# An Antibody Meets PemK, Side Chain by Side Chain

Our target is the bacterial growth inhibitor PemK: MRRGDLVTISLPGDFGKPRPALVIQSDQFIETATVSVLLMTGTLVDAPLIRMDIVPDTDNGLRKPSQIMVDKVMTVRRDKVGEAFGRLDDKTMVSVNRALALFLGFG

Our starting binder is an antibody Fv: VH: EVQLVQSGAEVKKPGESLKISCKGSGYNVNLSIVGWVRQMPGKGLEWMGMIDLADSATRYSPSFQGQVTISADKSITTAYLQWSSLKASDTAMYYCARLKTIYYFLIFDPWGQGTLVTVSS VL: DIVMTQTPLSSPVTLGQPASISCRSSQSLVNFFGVQALSWLQQRPGQPPRLLIYKSNKLFSGVPDRFSGSGAGTDFTLKISRVEAEDVGVYYCMQSFSDPYTFGGGTKVEIK

A model of the two together, with the target as the first chain:
Amino acid sequence: MRRGDLVTISLPGDFGKPRPALVIQSDQFIETATVSVLLMTGTLVDAPLIRMDIVPDTDNGLRKPSQIMVDKVMTVRRDKVGEAFGRLDDKTMVSVNRALALFLGFG
Amino acid sequence: EVQLVQSGAEVKKPGESLKISCKGSGYNVNLSIVGWVRQMPGKGLEWMGMIDLADSATRYSPSFQGQVTISADKSITTAYLQWSSLKASDTAMYYCARLKTIYYFLIFDPWGQGTLVTVSS
Amino acid sequence: DIVMTQTPLSSPVTLGQPASISCRSSQSLVNFFGVQALSWLQQRPGQPPRLLIYKSNKLFSGVPDRFSGSGAGTDFTLKISRVEAEDVGVYYCMQSFSDPYTFGGGTKVEIK
């Protein structure tokens, strides 16, 4: 599991229902008990500052048009993170970094 | 592999309370979700609700909300289904089943052997 | 609530002949990952249900390959290519797309 991987997660209160998420935790922090992720959704909304459109392709493994939810930073127990089903390319991750920096107020 | 063992058959009268159990074999129950399913005599299957043994969070089918209590004792990997006041219409077979996530999908496997509850005057 | 409708209610079959069971959901069962959130269960007389098919068409471990599942969206089919005596029982489709999880009314397979 590396930064940029698309994984399934189980959230508290969802009773095992798998949800898609993007790993945003630096690869330098592989031993932590939790993993920081952004939730993803297939319910598209027009909110370009906090929703990033992702078009399905063979590398990302998505089956339909999706959005990364930049405002939904979640910390999930490592044992609640499934195996990666895809990965975002470096160009897209640069855009994610910029969106996160804006949302989190980094300079 | 996980097996689910339910408590024995019960014969009760209307108005009595009852608590039946579903015990998992295995020590990693923190990863297990247990659902309860009713089957009335000669009828189909009805999902009643579920409990996450990790935090005791519960979810009930609207048809059963307020009619039963689902609970668990994580220390002995056991889920419970409870009535405060049984009715004759509660006569049924009750199954527990594990809900397990297989990557993109929830399955109900394994199932307990069932607990027959008979409520008659 | 997602309504699951099974047909037929009863399927008497001659040994060695095929059986086909239909299940229809009131809404699409395709989840975010493109998976059909539909299972088939078998309940033999006097026994608890057991999982036969998951993801609409995947055989569960230990299930004979005479069982097959097909369908997508709202329409699903379970087939038994050659019915054997041990296949007698009631078959249920079940959706796990969203709670409350719901079952079809069941189809009784019996030997005539």

HC and LC mark the binder's heavy and light chains, each numbered sequentially; residues without a prefix belong to PemK. Every structure here is predicted, and every verdict on binding is computed from those structures rather than measured.

The site begins at a PemK loop carrying F15, whose ring is surrounded by HC I33, HC M50, HC D52, HC A57 and HC R59. HC R59 and HC T101 hydrogen-bond to the loop's backbone at G13 and G16, respectively. Nearby, LC F33 lies across P18 and the strand residues T8, R19, P20 and F85, while LC F32 reaches from P20 to the loop around K64.

## The light-chain phenylalanines and their surroundings

We begin with HC L106→Y + LC F33→D. As far as predicted binding goes, this pair is strongly detrimental. Originally, the leucine rests against G16 and the phenylalanine covers the strand patch. The candidate has no reliable pose, so we can only infer that crowding the loop, or placing a carboxylate on a largely nonpolar surface, is costly.

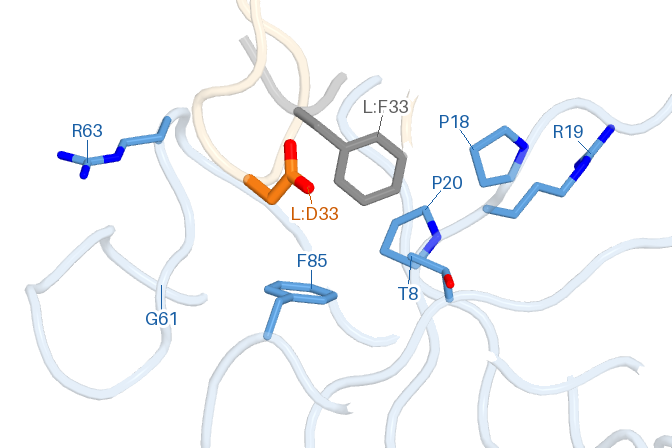
LC F33→D beside T8, P18, R19, P20 and F85, with the old side chain gray, the new one orange and target residues blue. Only one of the repeated predictions is pictured each time, with dashes for its possible hydrogen bonds; the text goes by what most predictions agree on, which may be fewer bonds.

There is reason to expect that HC T58→I + HC R59→K + HC Y103→D + LC F33→P makes binding weaker. The lysine keeps F15 but loses the bond to G13, and the aspartate gives up the tyrosine's contact with E83. Proline leaves the strand patch and merely grazes G61 and R63, while HC position 58 stays marginal. Contacts disappear with little in return, which probably explains the decline.

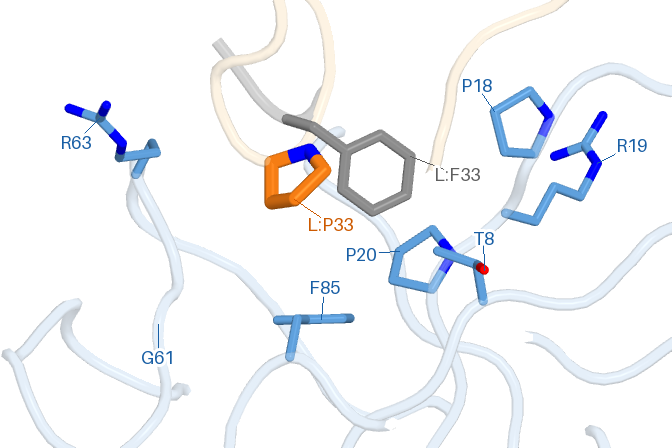
LC F33→P, with the strand patch, G61 and R63.

Once HC D52→G + LC F32→G + LC G34→V is introduced, the antibody becomes a much weaker binder in the model, with no dependable placement. The glycines remove one side chain from F15 and another from P20, T41, G42, L62, K64 and S66. Valine adds bulk near R63. Any of these could matter.

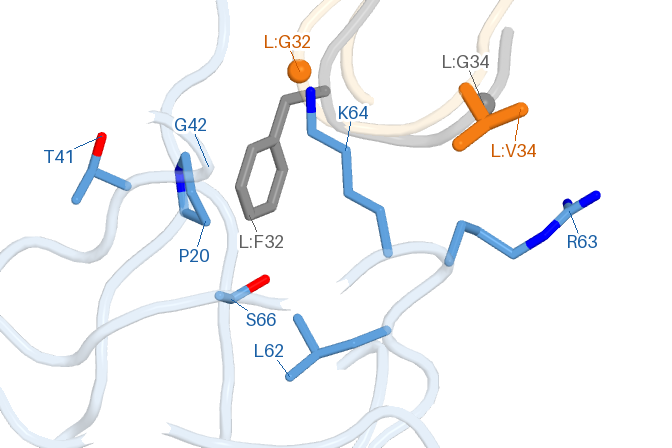
LC F32→G + LC G34→V laid onto the earlier pose, near P20, R63 and K64.

The next candidate carries HC Y103→M + LC F33→Q. The predicted outcome is a decline. Flexible side chains replace the rings that meet E83 and the strand patch, but the pose is too uncertain to tell us what they touch.

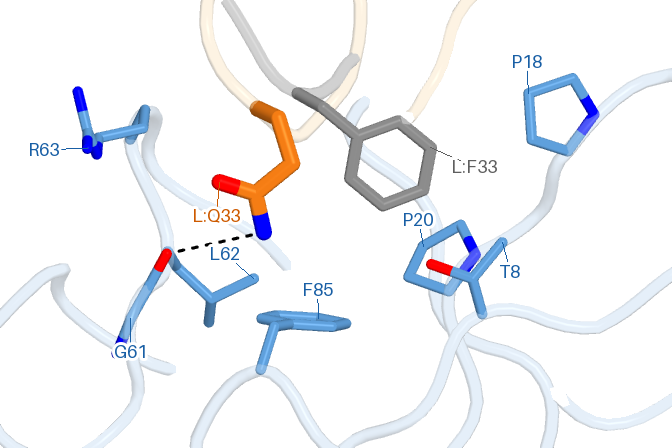
LC F33→Q near T8, P18, P20 and F85.

## The F15 loop and its flanks

For modelled binding, HC R59→F + LC G34→E is roughly neutral. Phenylalanine still meets F15 but cannot donate arginine's hydrogen bond to G13. Meanwhile, the glutamate settles against R63, and HC D52 gains a salt bridge to K80. Gains may be offsetting the loss, and we keep the starting design.

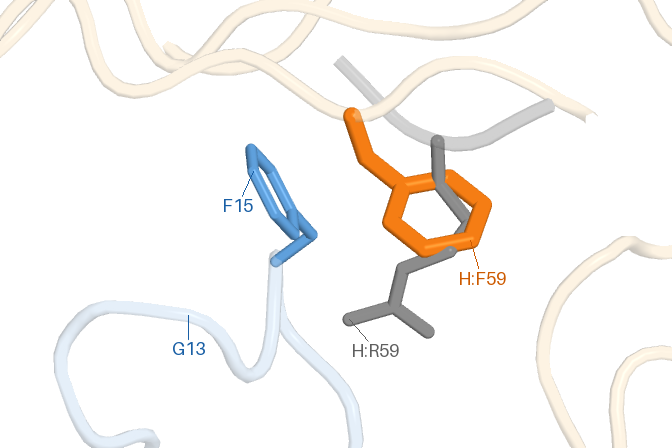
HC R59→F beside G13 and F15.

We can expect HC L31→Q + HC D52→V + HC T58→S + LC F33→Y to make binding far weaker. HC positions 31 and 58 have little contact to lose, so suspicion falls on the branched valine beside F15 or the added hydroxyl at the strand patch. With no trustworthy pose, the cause stays open.

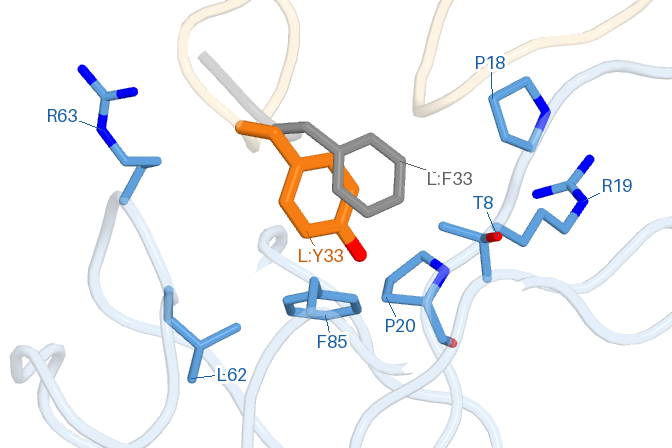
LC F33→Y overlaid on the earlier pose, among T8, P18, R19, P20 and F85.

With HC N30→S + HC L31→Y + HC Y103→G + HC L106→D in place, the binder is predicted to be neither much tighter nor much weaker. The first two positions remain off the target, and glycine loses E83. Aspartate trades leucine's contact with G16 for a salt bridge to K17, which LC S96 and LC Y101 now also engage, and HC Y104 gains P18. The HC Y103 ring seems dispensable in this company, but these edits are not kept.

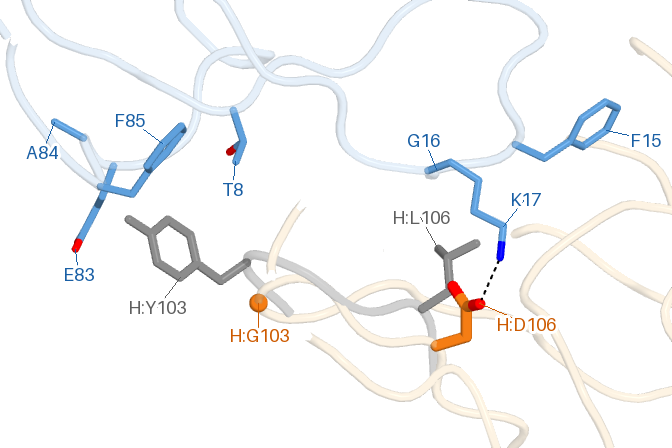
HC Y103→G + HC L106→D, with G16, K17, E83 and F85.

Now the change is HC D52→G + HC A57→L + HC T101→V. The computed outcome is a steep decline, without a settled pose. Two edits reshape the pocket around F15. Valine resembles threonine in shape but lacks its hydroxyl, so the hydrogen bond to G16 may also be lost.

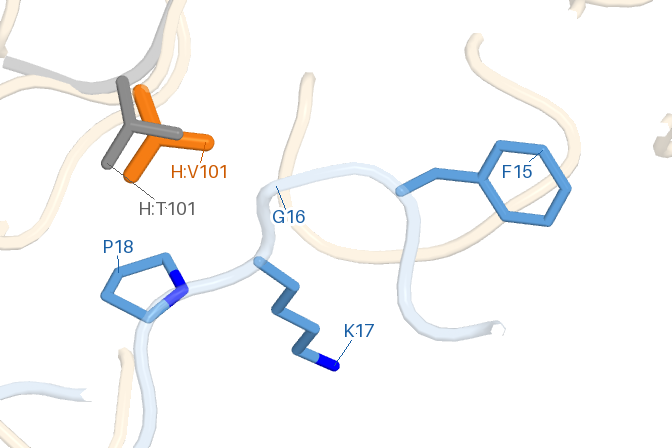
HC T101→V placed on the earlier pose, beside F15, G16, K17 and P18.

As for predicted binding, HC M50→V + HC Y103→F + LC F32→L is detrimental. Valine still touches F15, but the phenylalanine no longer holds E83. Leucine retains P20, T41, G42 and K64 while losing L62 and S66. A broad ring may cover this surface better than a smaller aliphatic group, though the edit is not isolated.

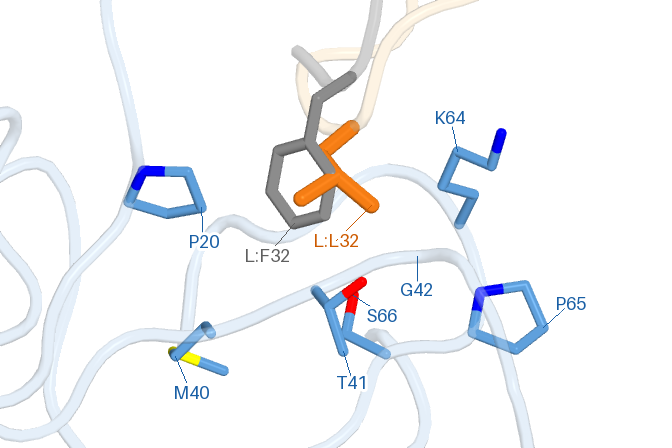
LC F32→L near P20, T41, G42, K64 and S66.

The expectation for HC A57→W + HC T58→Y + LC F32→H is much weaker binding. Large rings replace small residues beside F15, and a more polar ring replaces the phenylalanine between P20 and K64. Crowding and poorer nonpolar packing are both plausible, but no credible pose emerges to distinguish them.

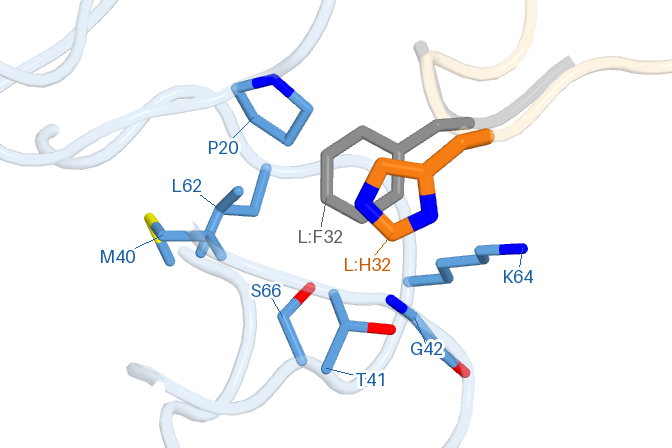
LC F32→H superimposed on the earlier pose, with P20, T41, L62 and K64.

Once HC D52→I + LC F97→Y goes in, the modelled antibody binds far more weakly and cannot be placed reliably. LC F97 only brushes K17, whereas HC D52 sits against F15. The aspartate's loss is the likelier cause, since every candidate replacing it so far fares badly.

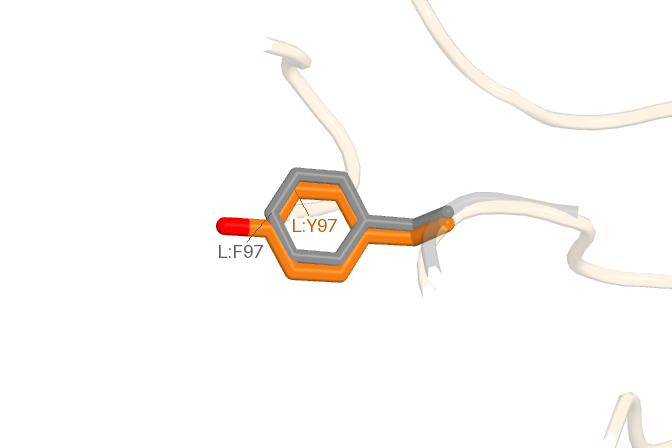
LC F97→Y laid onto the earlier pose, with no target residue close enough to draw.

Next comes HC M50→D + HC D52→A + HC Y103→F + LC G34→R. The predicted result is a large decline. The old residues meet F15 and E83 and skim R63; the new contacts are unresolved. Replacing methionine with a charge beside F15 looks unfavorable, as does putting arginine near R63, and HC D52 is gone again.

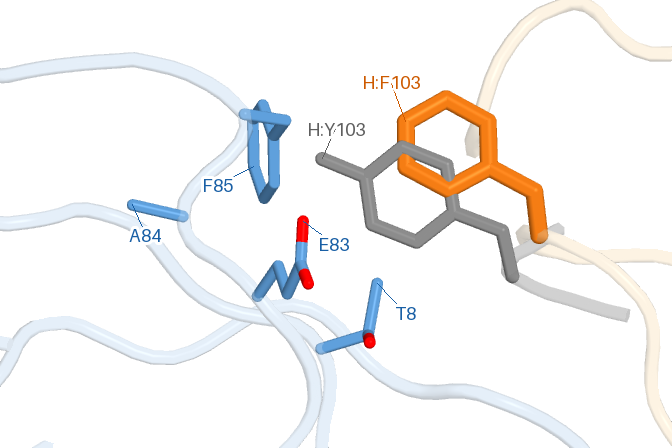
HC Y103→F overlaid on the earlier pose, near T8, E83, A84 and F85.

## The strand patch and neighboring loops

As far as computed binding goes, HC A54→G + HC D55→T + HC L99→I + HC Y104→Q is beneficial. Where tyrosine lies against T8 and F85, glutamine leaves F85 and adds a hydrogen bond to T8, a suitable partner for its amide. HC L106 gains K17 and P18, HC I99 just reaches F15, and HC positions 54 and 55 stay off the target. We cannot credit one edit, and all four enter the best design so far.

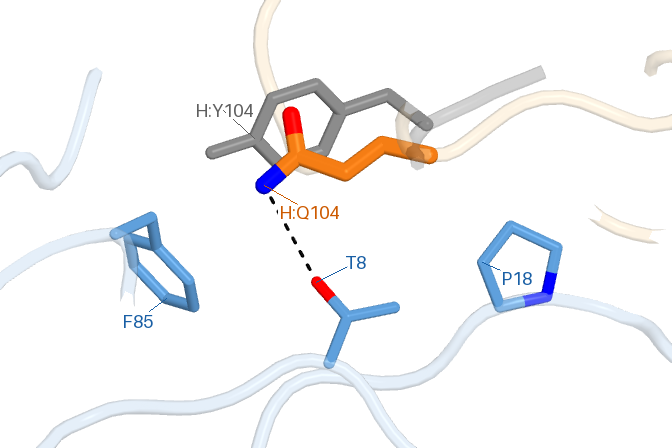
HC Y104→Q beside T8, P18 and F85.

Against that design, there is reason to expect that HC D52→I + HC A57→W + HC T101→N makes binding far weaker. The edits alter two contacts with F15 and the residue that bonds to G16 and touches P18. A disturbed grip on the loop is a reasonable guess, with no firm pose to confirm it.

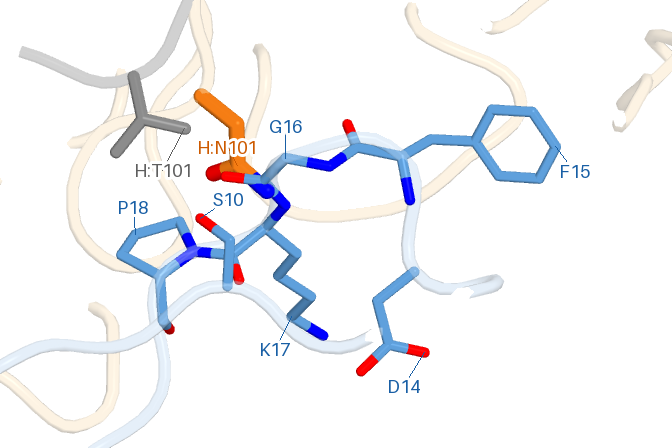
HC T101→N placed on the earlier pose, near F15, G16, K17 and P18.

Once LC F33→R + LC F97→E is introduced, the antibody becomes a tighter binder in the prediction. Arginine keeps only F85 of the old ring's partners, but LC F32 picks up P18 and R19. The glutamate, replacing a ring that scarcely meets K17, forms a backbone hydrogen bond with that residue and a salt bridge to K64. LC V30 gains a backbone hydrogen bond with K64, while HC T101 loses P18 and HC Q104 loses its hold on T8. Charge pairing and repacking may outweigh those losses. Both edits join the best design so far.

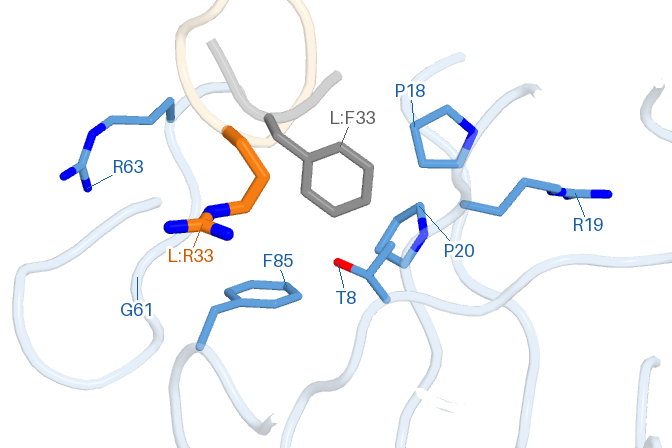
LC F33→R, with T8, P18, R19, P20 and F85.

The following candidate brings HC D52→W + HC R59→L + LC N31→W + LC R33→A. The modelled outcome is a sharp decline, with no convincing pose. Tryptophans add bulk beside F15 and near R63 and K64. Leucine cannot supply the bond to G13, and alanine may fall short of F85.

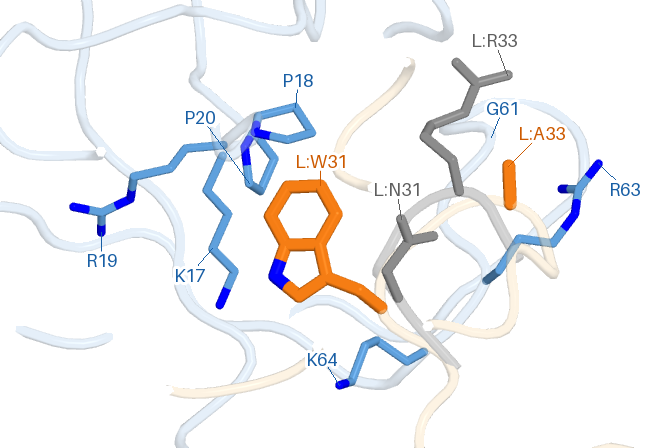
LC N31→W + LC R33→A superimposed on the earlier pose, near P18, R19, R63 and K64.

For predicted binding, HC A57→E + HC Q104→L + LC L29→V is beneficial. The longer, polar glutamate exchanges alanine's contact with F15 for a hydrogen bond to the G13 backbone. Glutamine, by now only grazing T8 and P18, gives way to a leucine that rests on the nonpolar ring of P18. LC position 29 remains out of contact, and HC L106 loses K17. Either new contact could contribute, and all three edits are kept.

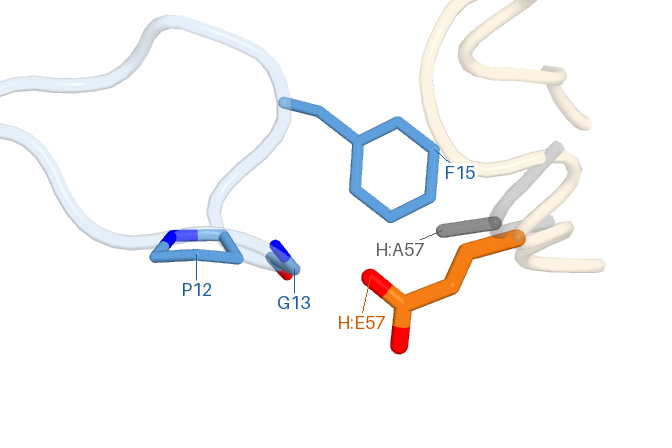
HC A57→E beside P12, G13 and F15.

## The whole interface

The best design overall combines HC A54→G + HC D55→T + HC A57→E + HC L99→I + HC Y104→L + LC L29→V + LC F33→R + LC F97→E. Its interface is confidently modelled, and its predicted binding is far better than the starting design's.

Here is its sequence: VH: EVQLVQSGAEVKKPGESLKISCKGSGYNVNLSIVGWVRQMPGKGLEWMGMIDLGTSETRYSPSFQGQVTISADKSITTAYLQWSSLKASDTAMYYCARIKTIYLFLIFDPWGQGTLVTVSS VL: DIVMTQTPLSSPVTLGQPASISCRSSQSVVNFRGVQALSWLQQRPGQPPRLLIYKSNKLFSGVPDRFSGSGAGTDFTLKISRVEAEDVGVYYCMQSESDPYTFGGGTKVEIK

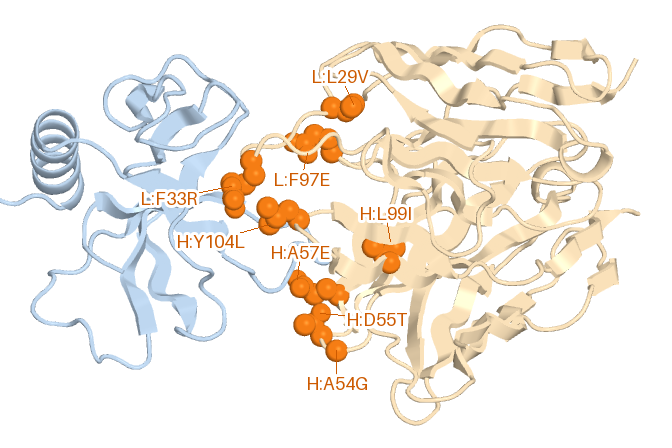
The final complex, with PemK pale blue, the binder pale orange and side chains that differ from the start as orange spheres.

So what does PemK want? Because the edits come in groups, our answers are inferences. The predictions favor enclosing F15 with nonpolar HC I33 and HC M50, alongside HC D52 and HC R59. They also favor polar side chains that hold the loop's backbone: HC E57 and HC R59 at G13, and HC T101 at G16. Leucines at HC positions 104 and 106 suit P18 and G16.

On the light chain, they favor the aromatic LC F32 spread across the strand patch and the acidic LC E97 paired with K64. LC position 33 can give up its ring, at least for arginine accompanied by that glutamate.

Above all, the predictions argue against replacing HC D52, since every candidate that does so falls sharply, whether the substitute is small or bulky. They also caution against shrinking LC F32 or making it polar, putting large hydrophobic groups at HC position 57, and surrendering backbone hydrogen bonds or strand packing without gaining contacts in return.